Nanobody mutations at a basic and aromatic site on a helix-turn-helix protein

The site posed a mixed chemical problem: a binder had to cover exposed tyrosine rings while accommodating several arginines, a lysine and a glutamate, whose charges are costly to bury without partners. It spanned helix, strand and loop residues of a helix-turn-helix domain-containing protein from Nocardiopsaceae.

Target sequence: MRATAQLDPSGAAPDKTSLRQRSASQLWSVHETAAYLCVPEKTLYRWRYMETGPPSHRVGRYVRYVPDEVHAWVLQQP

Starting nanobody sequence: QVQLVESGGGLVQAGGSLRLSCAASGRTSSIHEMGWFRRAPGKEREFVATIILSLDDTFYTDSVKGRFTISRDHAKNTVSLQMNSLRPEDTAVYYCAALTGDPPLKYEENIDYWGQGTRVTVSA

The predicted pose of the binder on its target:
Amino acid sequence: MRATAQLDPSGAAPDKTSLRQRSASQLWSVHETAAYLCVPEKTLYRWRYMETGPPSHRVGRYVRYVPDEVHAWVLQQP
Amino acid sequence: QVQLVESGGGLVQAGGSLRLSCAASGRTSSIHEMGWFRRAPGKEREFVATIILSLDDTFYTDSVKGRFTISRDHAKNTVSLQMNSLRPEDTAVYYCAALTGDPPLKYEENIDYWGQGTRVTVSA
């Protein structure tokens, strides 16, 4: 696979508002997405196995989330 | 840098049980998830079961739910597949698989390491 700069977000942010603002233009890791959604990382793993939950994308060996897609998914939840 | 060795395959009558084991050696601390695939005669290799090692979360393909149980031995870097209520359609070569990237393992293209396979034959 061609080498591409990983959009590696900063480490965990202390609250969701700060993380969302900082990451508005970049991809989120599983850790950052779990923090944004206030769920354990295992919930995201389980959702991917069940092919449900917010949209995700595999970039190389890693799973990444597009913030706008996650936000849109949240707005569709009951 | 990781080697996977399966064992426990064999011939068994329908309704019987087998327990497969997969021993991992080498740089095993890099492994995030381990699981099993199988290839039946004339078919493509398919996902069977998996365990995410950090969480002990398990997932199964629908046709084996309730009959197969995957487990790990934390001390021995070993993953096991207990196969109960075996059916002739479970006949396959079973492969241990390991992934060092992000789950899920169920997509074959994500797999970093494969075992050599162990044959399971279930007779009617």

All structures and binding outcomes described here were predicted by computation, not measured. Numbering ran sequentially along each chain, without an antibody scheme.

Initially, the binder's CDR1 and CDR2 loops met the target's helical residues Lys42, Tyr45, Arg46 and Tyr49, while CDR3 extended from the tyrosines to target Glu51 and the stretch from Arg58 to Val63. Each binder mutant was made from, and compared with, the best design so far, termed the baseline.

(1) The Asp57→Gln, Phe59→Lys, Gly101→Glu and Asp102→Gln mutant was predicted to bind far less tightly than the baseline. Binder Asp57 had formed a salt bridge with target Arg46, Phe59 had rested against target Arg46 and Tyr49, and Asp102 had hydrogen-bonded to target Arg58, Arg61 and Val63. A lysine beside an arginine may have been repelled, but no reliable complex emerged to show this.

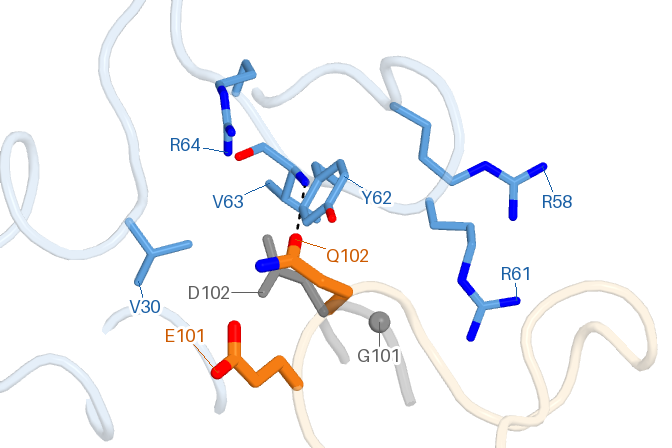
Binder Asp102→Gln and Gly101→Glu, with old side chains gray and new ones orange, beside target Val30, Arg58, Arg61, Tyr62, Val63 and Arg64 in blue. In every panel, a dashed line is a polar contact in that particular model; the discussion ignores those that don't recur across predictions.

(2) With Leu105→Val and Lys106→Val, predicted binding suffered greatly. Both binder residues had hydrogen-bonded to target Tyr49, and Lys106 had also paired with target Glu51. The mutant's placement was uncertain, but a short, uncharged valine could not have supplied that salt bridge.

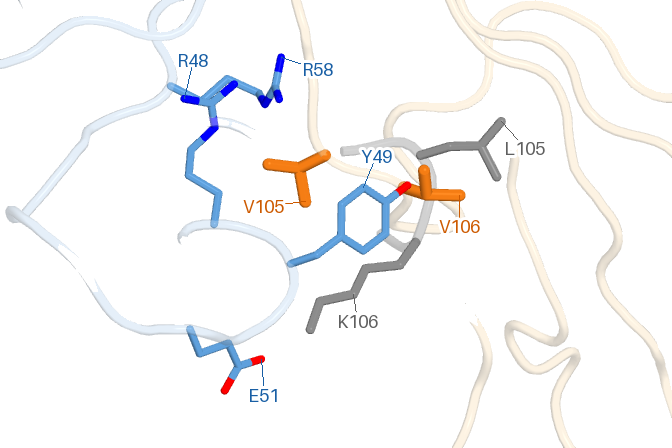
Leu105→Val and Lys106→Val, overlaid on the baseline pose, with target Arg48, Tyr49, Glu51 and Arg58.

(3) The computed effect of His32→Trp and Glu33→Thr was strongly unfavorable. Binder His32 had only grazed target Tyr45, whereas Glu33 had hydrogen-bonded to and lain against target Tyr49. Threonine may have been too short or tryptophan too bulky; the model was too uncertain to say.

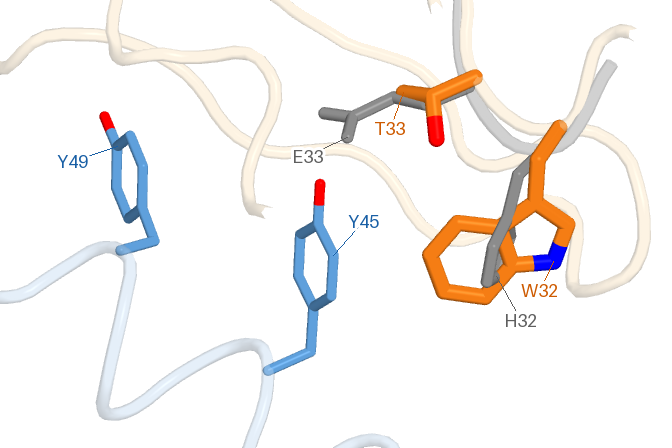
Glu33→Thr and His32→Trp beside target Tyr45 and Tyr49.

(4) The Asp57→Gln and Lys106→Phe mutant was predicted to bind much more weakly than the baseline. Each mutation removed a charge that had formed a salt bridge, to target Arg46 and Glu51 respectively. Either loss could have contributed, although the new contacts could not be established.

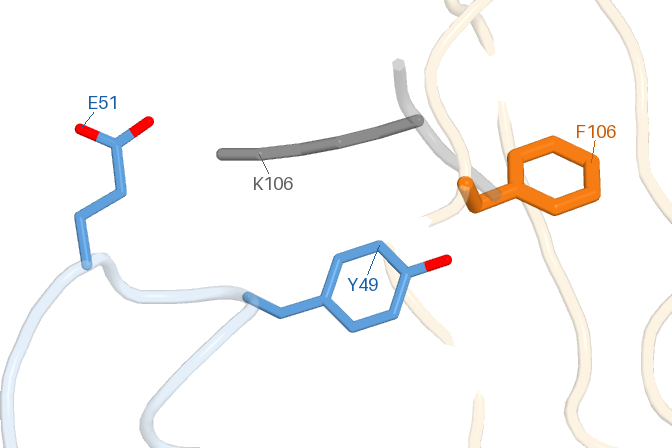
Lys106→Phe, overlaid on the baseline pose, with target Tyr49 and Glu51.

(5) With Glu33→Phe, Thr50→Val, Phe59→Trp and Lys106→Arg, modelled binding fell sharply. All four original binder residues had touched target Tyr49. No dependable arrangement was found, so crowding of that ring by larger side chains remained only a plausible explanation.

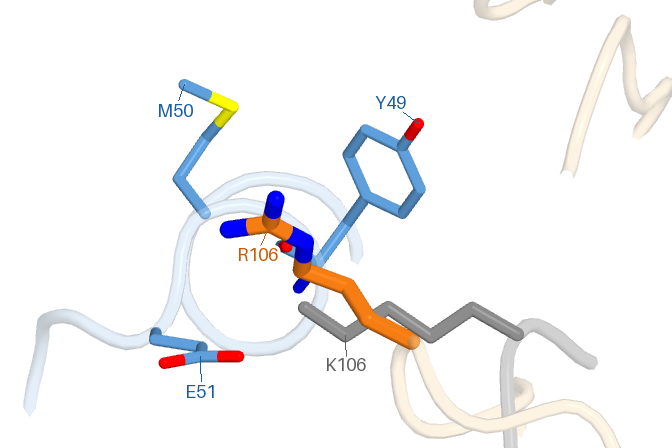
Lys106→Arg beside target Tyr49, Met50 and Glu51.

(6) The predicted effect of Thr50→Val and Thr100→Gln was unfavorable. Binder Thr50 had lain against target Tyr49, and Thr100 had hydrogen-bonded to target Arg61. Valine removed a hydroxyl and glutamine added length, but the resulting geometry was too uncertain to implicate either.

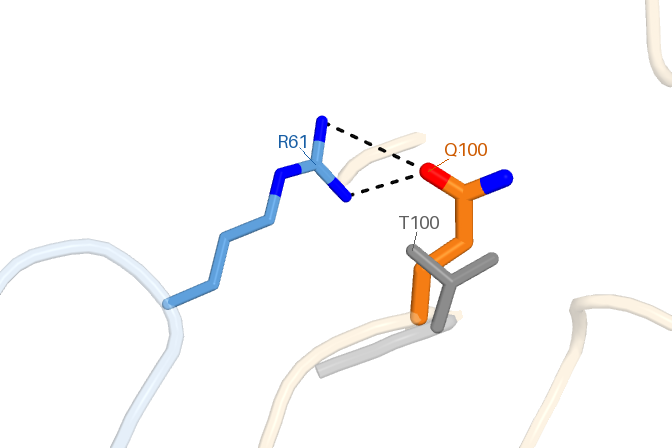
Thr100→Gln beside target Arg61.

(7) The His32→Ile and Asp102→Met mutant was expected to bind far less tightly than the baseline. Binder His32 had made little contact, while Asp102 had fitted against target Tyr62 and hydrogen-bonded to the target Val63 backbone. Methionine was probably a poor substitute for this polar group, though no trustworthy structure confirmed it.

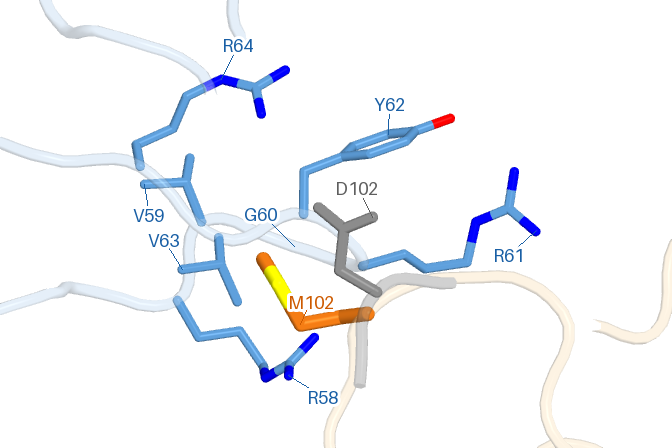
Asp102→Met, overlaid on the baseline pose, with target Arg58 through Arg64.

(8) With Glu33→Asn and Asp102→Tyr, predicted binding deteriorated greatly. The binder lost two carboxylates that had hydrogen-bonded to target Tyr49 and Val63, and it could not be placed reliably. Reduced negative charge may have suited this basic surface poorly.

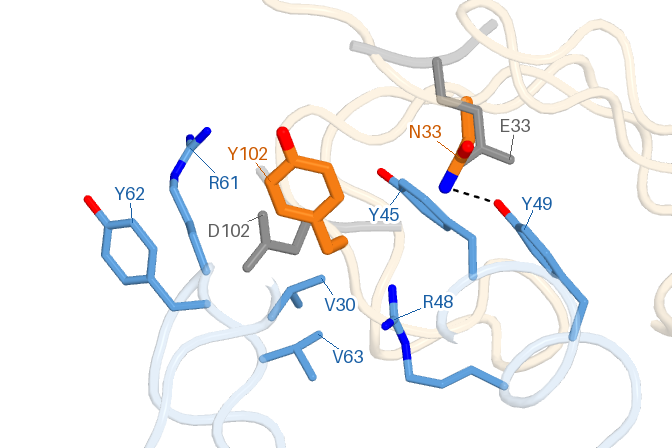
Asp102→Tyr and Glu33→Asn with target residues including Tyr45, Tyr49, Tyr62 and Val63.

(9) The computed effect of His32→Trp and Pro103→Tyr was unfavorable. Binder Pro103 had contacted target Tyr45, with its backbone bonded to target Arg48 and Arg58. Two large rings near target Tyr45 may have been hard to accommodate, but their positions were unresolved.

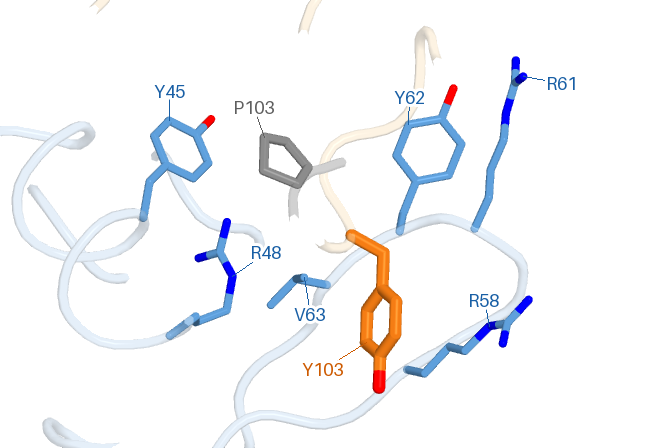
Pro103→Tyr with target residues including Tyr45, Arg48 and Arg58.

(10) The Asp57→Leu, Thr100→Gly, Pro103→Gly and Ile111→Val mutant was predicted to bind more tightly and became the baseline. Binder position 57 exchanged its salt bridge to target Arg46 for packing against target Lys42. Binder Gly100 lost the hydrogen bond to target Arg61, Gly103 kept only the backbone bond to target Arg58, and Val111 made no lasting contact. Meanwhile, binder Asp102 gained a salt bridge to target Arg64 and shifted its backbone bond from target Arg58 to Arg48. The flexible glycines may have let CDR3 settle differently, although no mutation was tested alone.

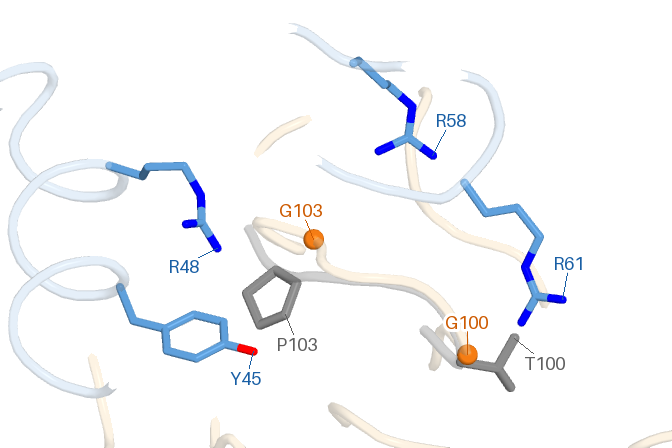
Pro103→Gly and Thr100→Gly beside target Tyr45, Arg48, Arg58 and Arg61.

(11) With Ser29→Phe and Pro104→Leu, predicted binding improved, and both were carried forward. Binder Pro104 had touched only target Tyr49, whereas leucine also reached target Tyr45 and Arg48. This broader packing was the likelier cause, since binder position 29 had no persistent contact before or after, but the two effects were not separated.

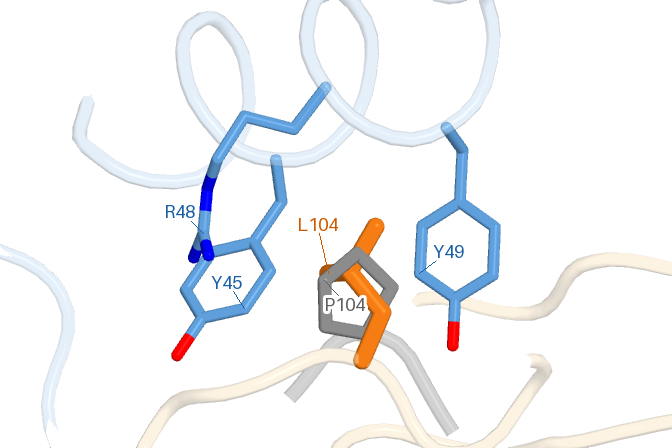
Pro104→Leu beside target Tyr45, Arg48 and Tyr49.

(12) The modelled effect of Glu33→Ile, Asp102→Gln, Gly103→Thr and Lys106→Met was strongly unfavorable. The binder gave up its charged partners for target Tyr49, Arg64 and Glu51, along with a glycine that by then made only glancing contact. Lost polar pairing was a reasonable inference, though no credible complex was obtained.

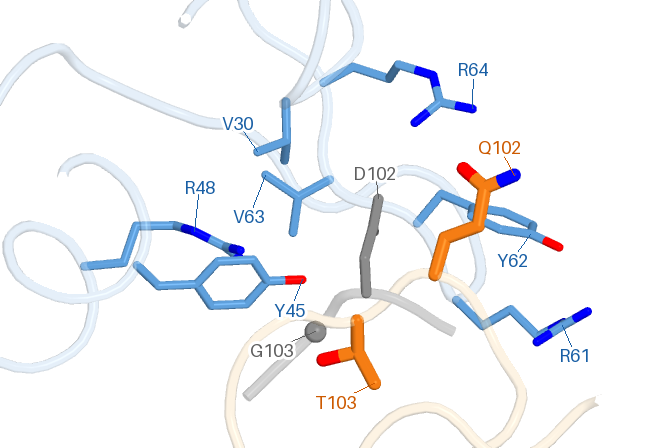
Asp102→Gln and Gly103→Thr, overlaid on the baseline pose, with target residues including Arg48 and Arg61 through Arg64.

(13) The Leu99→Ala and Leu104→Tyr mutant was predicted to bind more tightly and became the baseline. Binder Tyr104 left target Tyr45, stayed against target Arg48 and Tyr49, and added a hydrogen bond to the Arg48 backbone. Binder Asp102 traded its bond to target Arg48 for one to Tyr45, while binder Gly103 and Asn110 gained contacts with target Arg58. Binder Ala99 had no stable contact but might have helped reshape the loop.

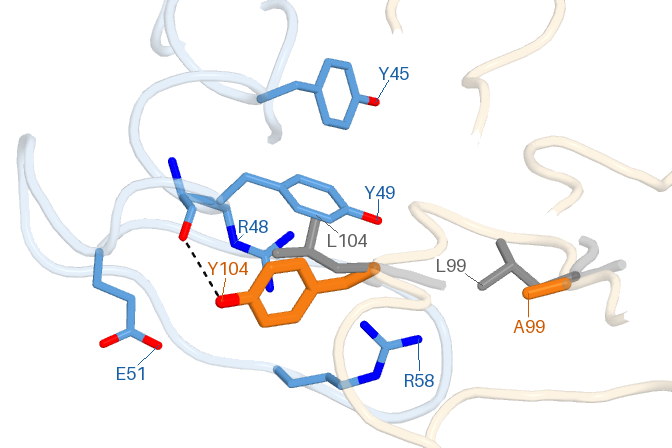
Leu104→Tyr and Leu99→Ala with target Tyr45, Arg48, Tyr49, Glu51 and Arg58.

(14) With Leu57→Phe and Tyr104→Phe, predicted binding was essentially unaffected, and the baseline was retained. Binder Phe57 reached beyond target Lys42 to Tyr45, Arg46 and Tyr49. Binder Phe104 preserved the ring's packing but lacked the hydroxyl for bonding to target Arg48, and binder His32 and Asp102 lost interactions with target Tyr45. Gains and losses may have cancelled.

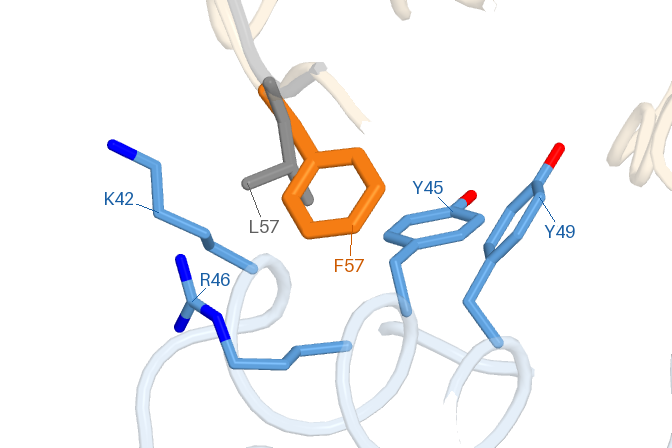
Leu57→Phe beside target Lys42, Tyr45, Arg46 and Tyr49.

(15) The computed effect of Asp102→Thr and Tyr104→Phe was strongly unfavorable. Binder Asp102 had linked target Tyr45 with Arg61 through Arg64, and threonine could not have kept its salt bridge. The new contacts were indeterminate, but the tolerance of Phe104 in mutant 14 pointed to the aspartate as the more important loss.

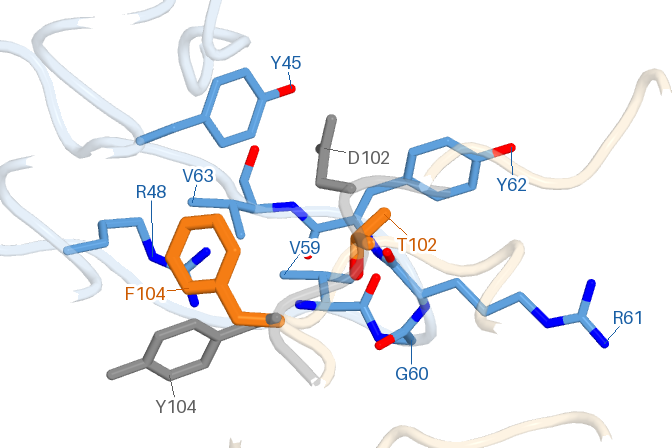
Asp102→Thr and Tyr104→Phe, overlaid on the baseline pose, with target Tyr45, Arg48 and Val59 through Val63.

(16) The Phe59→His and Asp112→Tyr mutant was predicted to bind far less tightly than the baseline. Binder Phe59 had covered target Arg46 and Tyr49, and Asp112 by then formed a salt bridge with target Arg61. The smaller, more polar ring or the missing charge could have been responsible; no reliable model distinguished them.

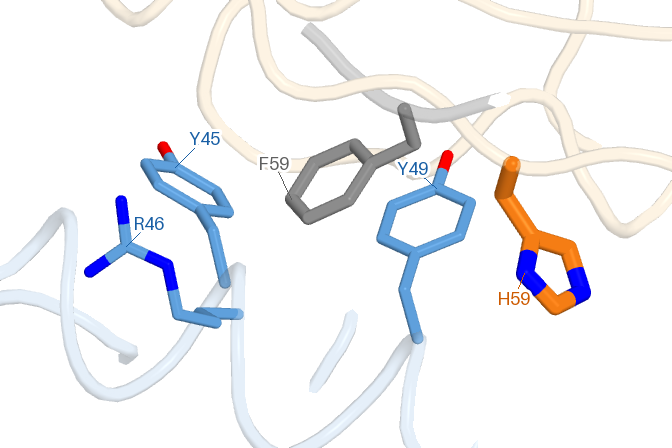
Phe59→His beside target Tyr45, Arg46 and Tyr49.

(17) With Phe29→Ser, Glu33→Asp, Asp102→Thr and Tyr104→Gln, expected binding suffered severely. Besides reverting position 29, these mutations shortened a partner of target Tyr49, removed the charge facing target Arg64 and replaced the ring against target Arg48. The binder's position became uncertain, and the contributions could not be separated.

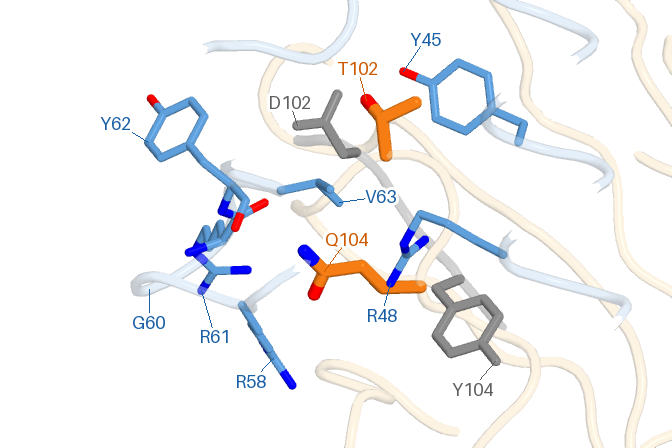
Asp102→Thr and Tyr104→Gln with target residues including Tyr45, Arg48, Arg58 and Arg61.

(18) The predicted effect of His32→Met, Thr50→Ile, Leu57→Glu and Asp112→Gln was strongly unfavorable. The original binder residues had contacted target Tyr45, Tyr49, Lys42 and Arg61, respectively. Any attraction between the new glutamate and the basic helix was apparently outweighed, but no convincing structure showed how.

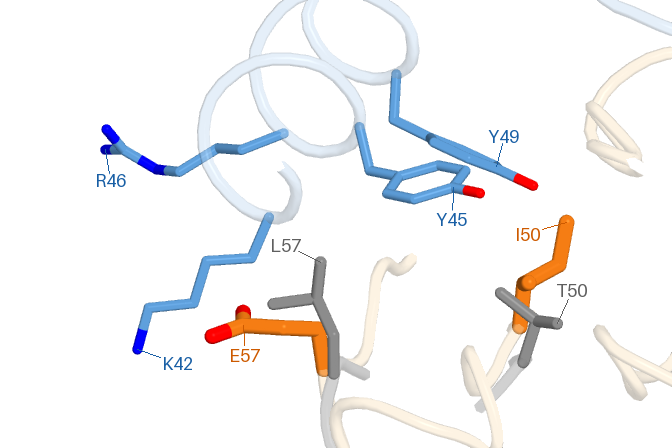
Leu57→Glu and Thr50→Ile beside target Lys42, Tyr45, Arg46 and Tyr49.

(19) The Leu57→Ile and Tyr104→Trp mutant was predicted to bind much less tightly than the baseline. Binder Ile57 still met target Lys42, while Trp104 stayed against target Arg48 but lost both the hydrogen bond to it and the packing against target Tyr49. Binder Asp102 switched a bond from target Tyr45 to Arg48. Mutant 14 had tolerated the same hydrogen-bond losses, making the missing Tyr49 contact or the altered side-chain shapes likelier causes, though the contacts did not fully explain so large a decline.

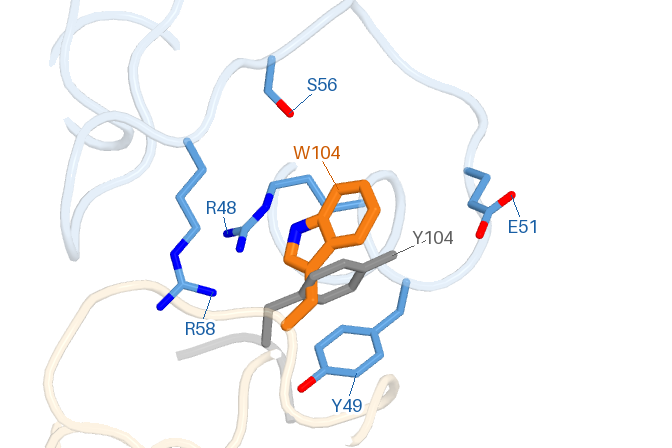
Tyr104→Trp beside target Arg48, Tyr49, Glu51, Ser56 and Arg58.

The best design overall was mutant 13, which differed from the start by Ser29→Phe, Asp57→Leu, Leu99→Ala, Thr100→Gly, Pro103→Gly, Pro104→Tyr and Ile111→Val. It was predicted to bind far better than the starting nanobody, and its interface was modelled with moderate confidence.

Final sequence: QVQLVESGGGLVQAGGSLRLSCAASGRTFSIHEMGWFRRAPGKEREFVATIILSLDLTFYTDSVKGRFTISRDHAKNTVSLQMNSLRPEDTAVYYCAAAGGDGYLKYEENVDYWGQGTRVTVSA

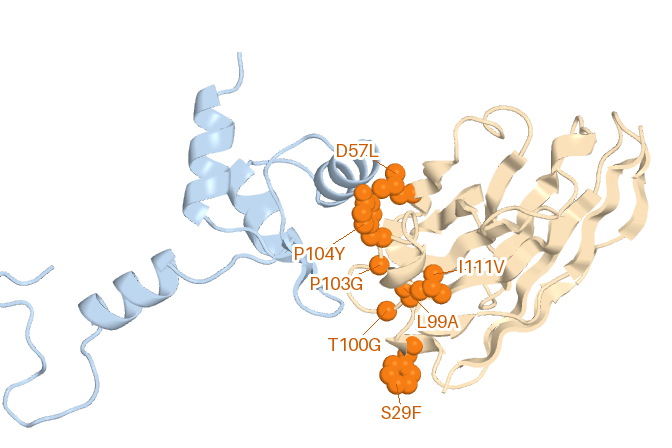
The final complex, with the target pale blue, the binder pale orange and side chains that differ from the start shown as orange spheres.

Taken together, the predictions favored a binder that matched the target's charges through CDR3: Asp102 for target Arg64 and the neighboring backbone, Asp112 for target Arg61, and Lys106 for target Glu51, supported by hydrogen bonds from binder Tyr107 and Asn110. Around target Tyr49, they favored binder Glu33 as a hydrogen-bond partner, a compact Thr50, an aromatic Phe59 and a tyrosine, or possibly phenylalanine, at 104. Binder His32, Ile52, Leu55 and Leu57 supplied packing over target Tyr45 and Lys42, and small residues at binder positions 99, 100 and 103 accompanied predicted gains.

The predictions disfavored every mutant that replaced binder Glu33, Phe59, Asp102 or Lys106, as well as those placing tryptophan at 32 or 104. Because mutations always came in groups, these preferences were inferences, with the clearest case for keeping an aspartate at binder position 102.